The site on this T9SS type B sorting domain-containing protein from Empedobacter posed a mixed chemical problem. It offered a strand with backbone groups available for hydrogen bonding, a stretch of greasy side chains, and lysines and arginines at either end. An antibody Fv had to accommodate all of these while burying as few unpartnered polar groups as possible.

Target: MSKFLTAYPNAVIEIYDRFEKNVKTITQADQFIWDGRIRGKSVPTDNYWYVIKLNDEQTKSGSILIKIR

Starting Fv: VH: EVQLVESGGGLVRPGRSLRLSCTVSGFTFSFYAMSWVRQAPGKGLEWISFIGNEALDYTKEYAASVKGRFTISRDDSKNIAYLQMNSLKTEDTAVYYCTRAELLLSGMRLGYLMDVWGQGTTVTVSS VL: DIQMTQSPSSLSASVGDRVTITCRTSQDIDTSLAWYQQKPGKAPKLLIFDADELQTGVPSRFSGSGSGTVFTLTISSLQPEDFAAYYCQQYRIFPWTFGQGTRLEIK

Predicted structure:
Amino acid sequence: MSKFLTAYPNAVIEIYDRFEKNVKTITQADQFIWDGRIRGKSVPTDNYWYVIKLNDEQTKSGSILIKIR
Amino acid sequence: EVQLVESGGGLVRPGRSLRLSCTVSGFTFSFYAMSWVRQAPGKGLEWISFIGNEALDYTKEYAASVKGRFTISRDDSKNIAYLQMNSLKTEDTAVYYCTRAELLLSGMRLGYLMDVWGQGTTVTVSS
Amino acid sequence: DIQMTQSPSSLSASVGDRVTITCRTSQDIDTSLAWYQQKPGKAPKLLIFDADELQTGVPSRFSGSGSGTVFTLTISSLQPEDFAAYYCQQYRIFPWTFGQGTRLEIK
């Protein structure tokens, strides 16, 4: 995933919960890495989905199950 | 309701070909990877193939036992995954299951998890 | 390739018993381990993923533990519907591999 994104430095990854709320946005500044935490608190173990906006015209989406230990 | 329905199984002679289909419903197919697992009569489970979704550039993986003979593919517009099986052998006799695979983030590690299975389709390769 | 060995291969037990099934791996897989239940003539069903996380809808009498190379599935109070085959599976690296299975039978 992250190797693919080196070709798209302006890419933005958005993570959404089951209620369609954006819970995290991940960018090149984050090196496209996220530990599943918001303000030190892990997100609930659940199904989320990601939207990768590679540029203004290209978007990739998928489902992600997140479990933070 | 999430469903995976395999079809295309049957009785074929060794050396012939067969194509299995997995028709999915109840979820957004393009969000998930897919896999095939088989089970020979009275035996355990054997993973045989994987195909990623578009986010993974549809990357494909195969078990050594089928590599070069089987081809996994998918058509996201039709909600169907396929397994093309060429040069079939008697040891390919099994129930074939399609599975949905979901990306899992555990800690900082990514992996795929088979979370939903179809009911299977039976392939018998016999003279 | 990562080899998966389950023990025992078969087990007889009574309703209400506590049973434990062990899965050992030939390489460190951290927590990338799933457990499946398969009843005769049916497809496998995911019980536990990430070594210890219960799949939605799985009864709380099922639990998993372990990391690295040794993992256990425990059923705390066996019910009639739990008589089935159980498989561990690693998803750390391709090829994905399963244990040989454990058949749990009614005594």

Every structure and binding outcome here came from computation, with nothing measured. Numbering runs sequentially along each chain, and residues marked neither heavy nor light belong to the target. Each step was built on and compared with the incumbent, the best design up to that point.

## Step 1: heavy 31 and 111

Heavy Phe31His with Gly111Ser was predicted to be neutral, so the starting design stayed. In CDR-H1, heavy His31 kept the backbone hydrogen bond to Ser63 and traded contact with Trp49 for a hydrogen bond to Ser61, apparently an even exchange. Heavy 111 in CDR-H3 made no lasting contact either way.

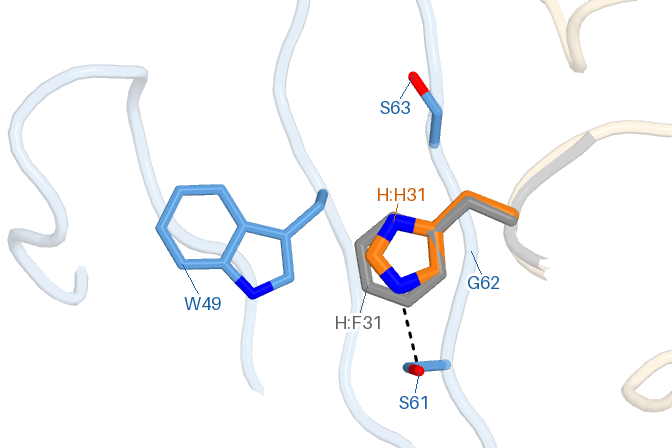
Heavy Phe31His, old side chain gray and new orange, with target Trp49, Ser61, Gly62 and Ser63 in blue. Only one of the repeated predictions is pictured each time, with dashes for its possible hydrogen bonds; only those that persist from model to model count as bonds in the text.

## Step 2: heavy 102

Heavy Glu102Gln gave a large predicted gain and became the incumbent. This CDR-H3 glutamate had hydrogen-bonded to Ser63 while lying against Ile64 and Leu65. Glutamine kept that bond and the Leu65 contact, and also bonded to the Ser63 backbone. An amide can donate hydrogen bonds where a carboxylate cannot, and it probably cost less to bury beside nonpolar residues.

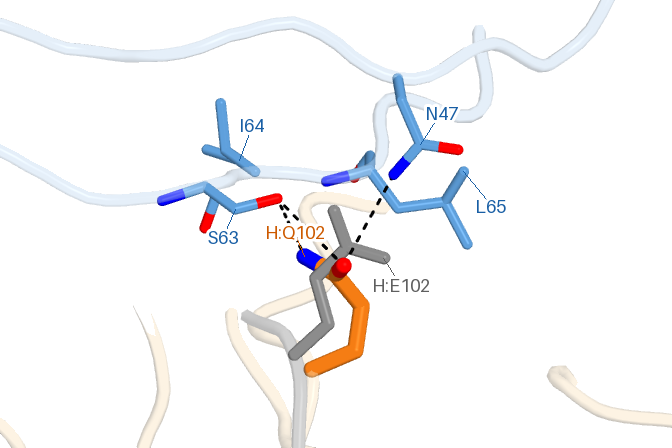
Heavy Glu102Gln with target Asn47, Ser63, Ile64 and Leu65.

## Step 3: heavy 107

Heavy Gly107Lys was predicted to impair binding and was dropped. The CDR-H3 glycine's backbone bond to Lys67 disappeared, and lysine only grazed Ile68. Heavy Ser106 and light Thr31 also lost hydrogen bonds to Arg69. A positive charge was probably unwelcome at this basic end of the site.

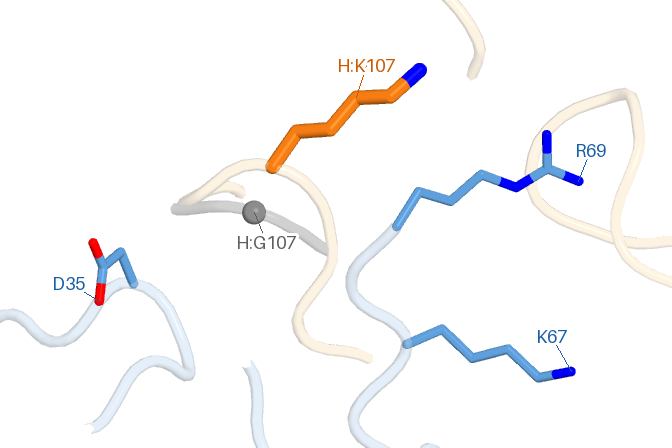
Heavy Gly107Lys with target Asp35, Lys67 and Arg69.

## Step 4: heavy 113

Heavy Leu113Ile made no appreciable predicted difference and was not kept. Both isomers merely brushed Leu65 from CDR-H3, so branching likely mattered little.

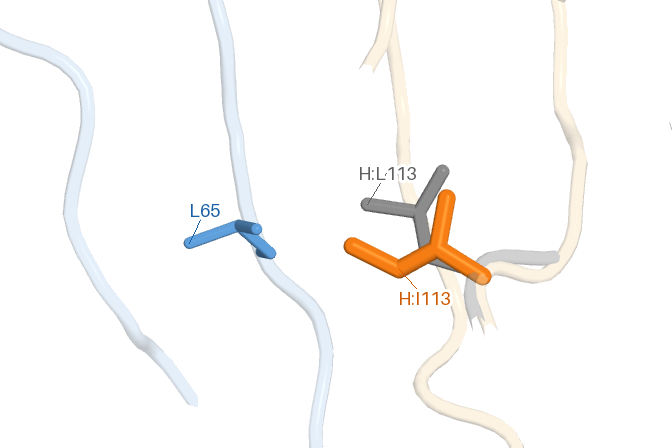
Heavy Leu113Ile with target Leu65.

## Step 5: heavy 54 and 107

Heavy Glu54Asp with Gly107Asp was predicted to be advantageous, and both were carried forward. In CDR-H2, heavy Glu54 had by now only marginal contact with Lys60, whereas aspartate made a salt bridge and a hydrogen bond through its backbone. Heavy Asp107 retained the backbone bond to Lys67, formed a salt bridge with Arg69 and bonded to that residue's backbone. Short acids seemed to suit both basic ends, though their contributions could not be separated.

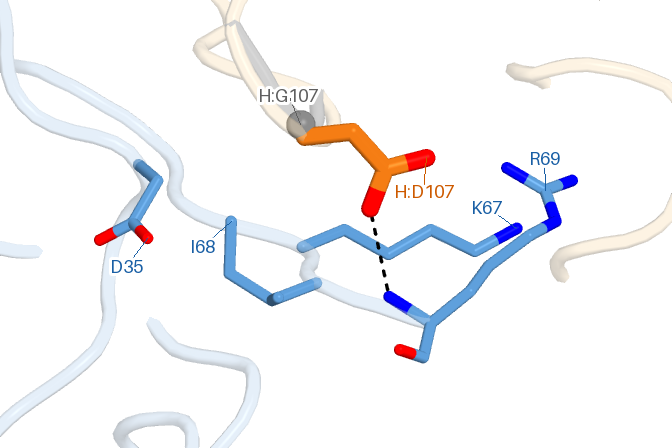
Heavy Gly107Asp with target Asp35, Lys67, Ile68 and Arg69.

## Step 6: heavy 30 and 107

For heavy Ser30Asp with Asp107Glu, the predicted effect was negative, and the incumbent stood. Heavy 30 in CDR-H1 skimmed Ser61 before and after. Heavy Glu107 still bonded to the Arg69 backbone but lost the salt bridge and the backbone bond to Lys67. The extra methylene may have misplaced the charge, although a cost from heavy Asp30 could not be excluded.

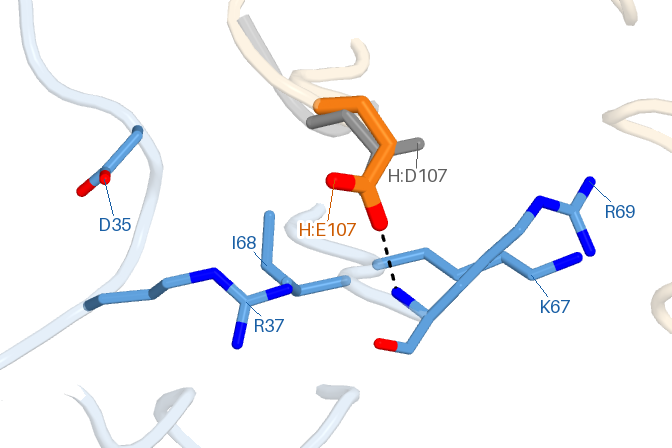
Heavy Asp107Glu with target Asp35, Arg37, Lys67, Ile68 and Arg69.

## Step 7: heavy 106

Heavy Ser106Thr was predicted to be tolerated, leaving the incumbent unchanged. This CDR-H3 position stayed peripheral, its faint contacts shifting from Lys67 and Arg69 to Lys67 and Ile68. Heavy Asp107 lost its backbone bond to Lys67, suggesting that this bond was dispensable.

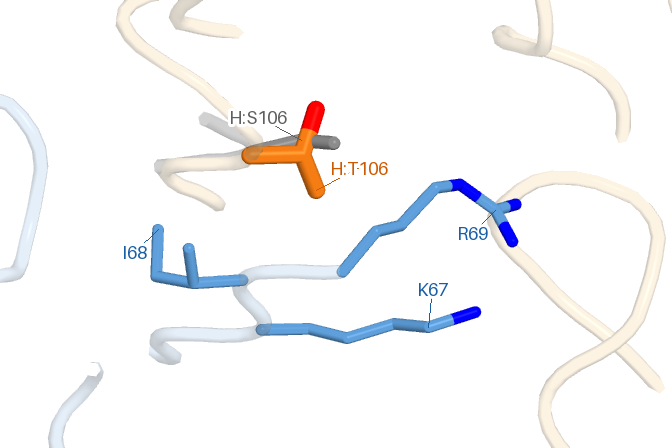
Heavy Ser106Thr with target Lys67, Ile68 and Arg69.

## Step 8: heavy 56, 106 and 109

Heavy Leu56Asp, Ser106Thr and Arg109Tyr together were predicted to improve binding and formed the new incumbent. Heavy Asp56 in CDR-H2 just reached Met1, heavy Thr106 remained peripheral, and heavy 109 in CDR-H3 had no persistent contact before or after. Nearby, heavy Asp107 gained a salt bridge with Arg37.

Since the threonine alone had been neutral, the other substitutions or the combination presumably mattered. Their own contacts did not explain the result, but both made the Fv more negative, which may have suited this basic site.

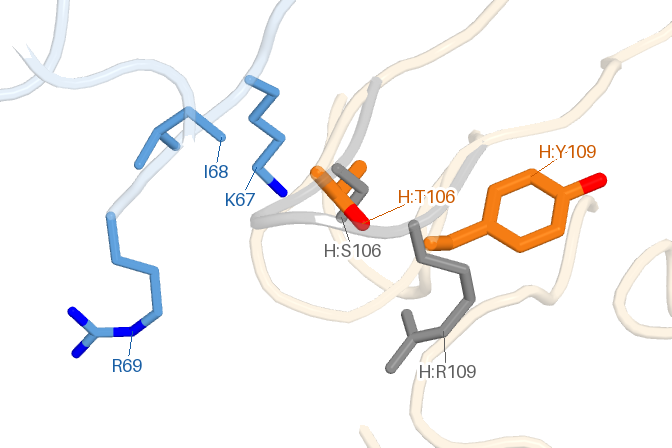
Heavy Ser106Thr and Arg109Tyr with target Lys67, Ile68 and Arg69.

## Step 9: heavy 105 and 106, light 49

Heavy Leu105Tyr and Thr106Asp with light Phe49Val produced a predicted loss and were discarded. Heavy Tyr105 preserved leucine's backbone bonds to Leu65 and Lys67 and its contacts with Ile64 and Ile66, adding Trp34 and Ile68. Heavy Asp106 only grazed Lys67. However, the framework substitution removed light 49's contact with Leu65, and heavy Asp107 lost its bridge to Arg37. Those losses may have outweighed the tyrosine's extra reach.

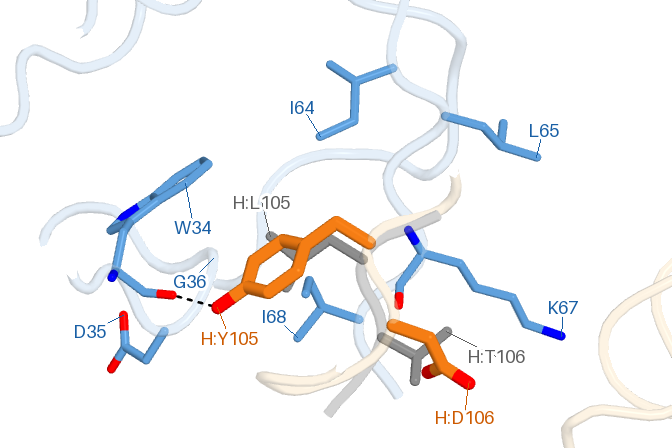
Heavy Leu105Tyr and Thr106Asp with target Trp34, Asp35, Gly36, Ile64, Leu65, Lys67 and Ile68.

## Step 10: heavy 31

Heavy Phe31Tyr was predicted to be neutral and was not adopted. Either ring rested against Ser61 and Gly62 with the backbone bond to Ser63 intact, and the added hydroxyl found no target partner.

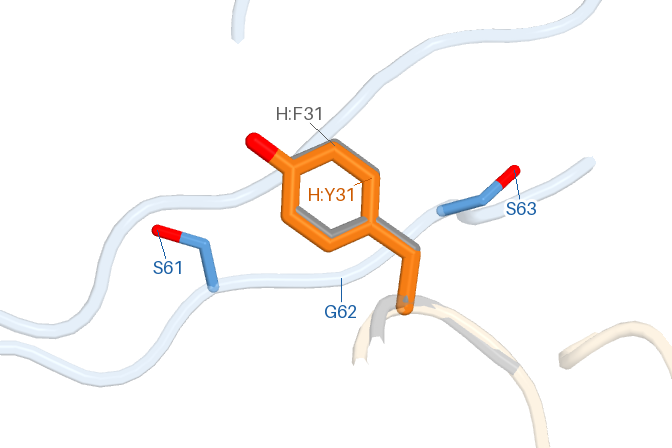
Heavy Phe31Tyr with target Ser61, Gly62 and Ser63.

## Step 11: heavy 105, light 52 and 53

Heavy Leu105Ile with light Asp52Lys and Glu53Val was predicted to be severely damaging and was rejected. Heavy Ile105 reproduced leucine's contacts, but both CDR-L2 substitutions removed salt bridges to Lys67. Light Val53 still touched that lysine, while light Lys52 disengaged. Stripping its acidic partners and adding a like charge was the likeliest cause, though the isoleucine was never tested alone.

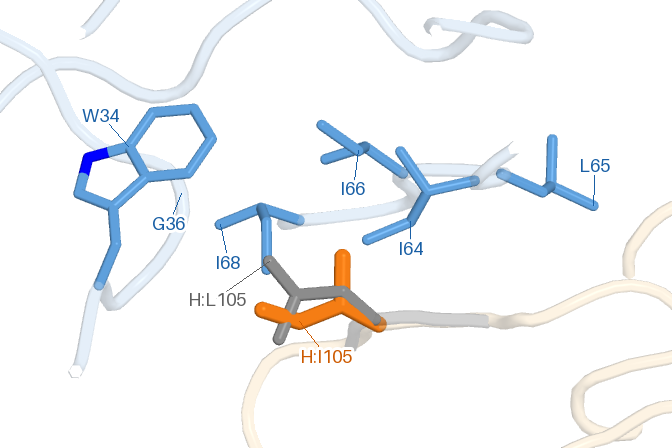
Heavy Leu105Ile with target Trp34, Gly36, Ile64, Leu65, Ile66 and Ile68.

## Step 12: heavy 54 and 105

Heavy Asp54Trp with Leu105Ile brought a large predicted loss, so the incumbent remained. Heavy Trp54 spread across Phe4, Tyr50, Ile52, Lys60 and Ser61 but gave up the salt bridge to Lys60. Heavy Phe31 lost its backbone bond to Ser63, and heavy Asn53 and Ala55 lost Tyr50, suggesting that the bulky ring displaced its neighbors. Heavy Ile105 again kept its contacts, but its presence in both large losses left a hidden cost of beta branching possible.

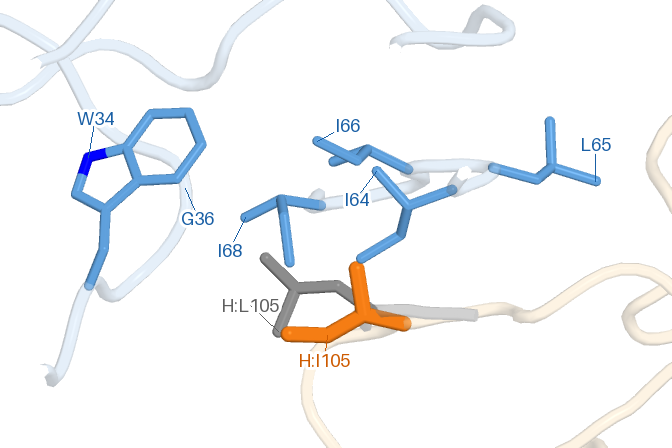
Heavy Leu105Ile with target Trp34, Gly36, Ile64, Leu65, Ile66 and Ile68.

## Step 13: heavy 102 and 104

Heavy Gln102Asn with Leu104Phe was predicted to be tolerated, without displacing the incumbent. The shorter amide hydrogen-bonded to Asn47 and Ser63 but left Leu65 and the Ser63 backbone. In CDR-H3, heavy Phe104 still covered Leu65 and also reached Lys67. Either both substitutions were harmless or their effects canceled.

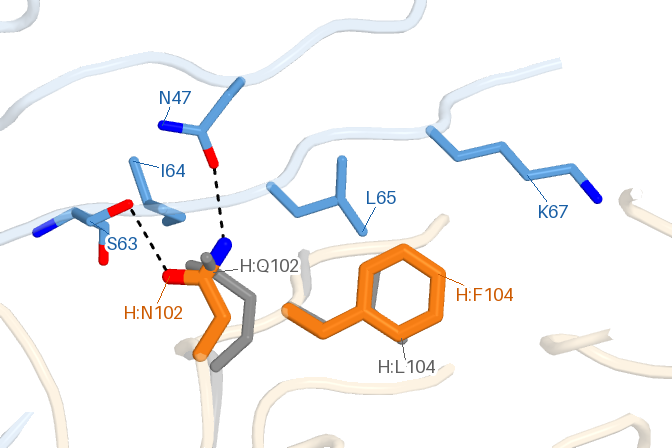
Heavy Gln102Asn and Leu104Phe with target Asn47, Ser63, Ile64, Leu65 and Lys67.

## Step 14: heavy 31 and 55

Heavy Phe31Val with Ala55Ser was predicted to be deleterious and was set aside. Heavy Val31 held the backbone bond to Ser63 but no longer covered Ser61. In CDR-H2, heavy Ser55 added a hydrogen bond to Tyr50, while heavy Asn53 switched from Tyr50 to the Ser61 backbone and heavy Asp54 lost its backbone bond to Lys60. Either the missing ring or this rearrangement could have been responsible.

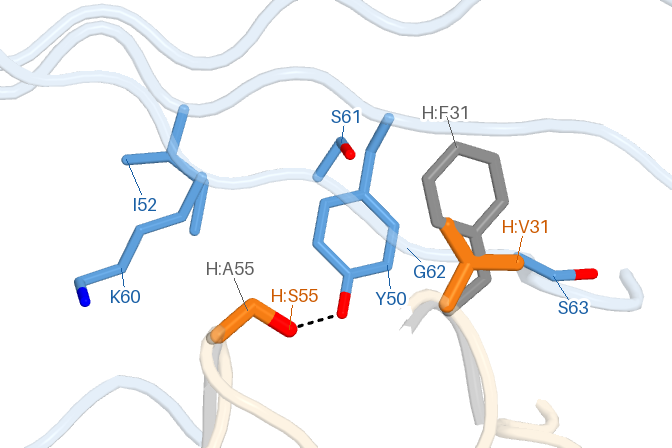
Heavy Ala55Ser and Phe31Val with target Tyr50, Ile52, Lys60, Ser61, Gly62 and Ser63.

## Step 15: heavy 31 and 55

Heavy Phe31Trp with Ala55Tyr left predicted binding about the same and was not retained. Heavy Trp31 reached Trp49 but lost the backbone bond to Ser63, and heavy Tyr55 extended from Tyr50 to Met1 and Ile52. Heavy Tyr32 and Asn53 lost hydrogen bonds, while heavy Asp57 replaced heavy Asp54 in bridging to Lys60. Added aromatic surface apparently offset the polar losses.

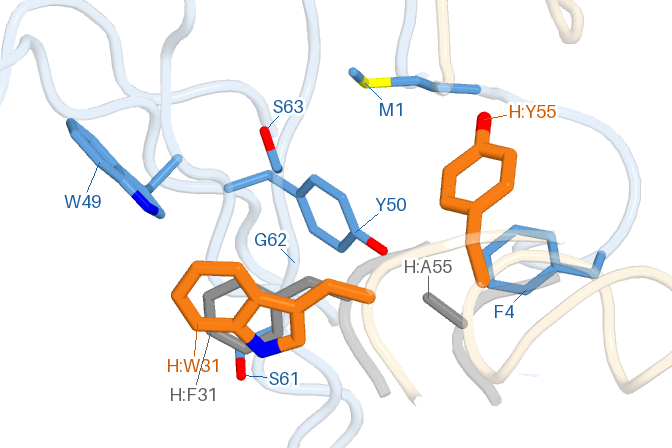
Heavy Ala55Tyr and Phe31Trp with target Met1, Phe4, Trp49, Tyr50, Ser61, Gly62 and Ser63.

## The resulting design

The best design came from step 8 and carried heavy Glu54Asp, Leu56Asp, Glu102Gln, Ser106Thr, Gly107Asp and Arg109Tyr. It was predicted to bind far better than the start, with a confidently modelled interface.

Final Fv: VH: EVQLVESGGGLVRPGRSLRLSCTVSGFTFSFYAMSWVRQAPGKGLEWISFIGNDADDYTKEYAASVKGRFTISRDDSKNIAYLQMNSLKTEDTAVYYCTRAQLLLTDMYLGYLMDVWGQGTTVTVSS VL: DIQMTQSPSSLSASVGDRVTITCRTSQDIDTSLAWYQQKPGKAPKLLIFDADELQTGVPSRFSGSGSGTVFTLTISSLQPEDFAAYYCQQYRIFPWTFGQGTRLEIK

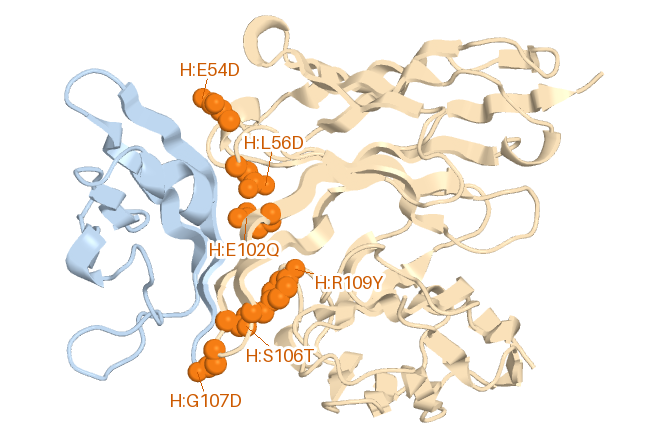
The final complex, target pale blue and binder pale orange, with side chains that differ from the start as orange spheres.

Along the Ser63 to Lys67 strand, the predictions favored backbone pairing through heavy 31, 103 and 105, with a neutral amide at heavy 102. Leucines at heavy 103 to 105 and light Phe49 covered Ile64, Leu65 and Ile66, while heavy Asn53 and Ala55 met Tyr50. Heavy 31 accepted several aromatic rings.

Around that core, the predictions favored acids: aspartate at heavy 54 for Lys60, aspartate at heavy 107 for Arg37 and Arg69, and light Asp50, Asp52 and Glu53 for Lys67. They argued against an acid at heavy 102 or lysine at heavy 107. On evidence from combined substitutions only, they also discouraged removing the light-chain acids, lengthening heavy 107 to glutamate, shrinking heavy 31 or light 49 to valine, and placing tryptophan at heavy 54 or isoleucine at heavy 105.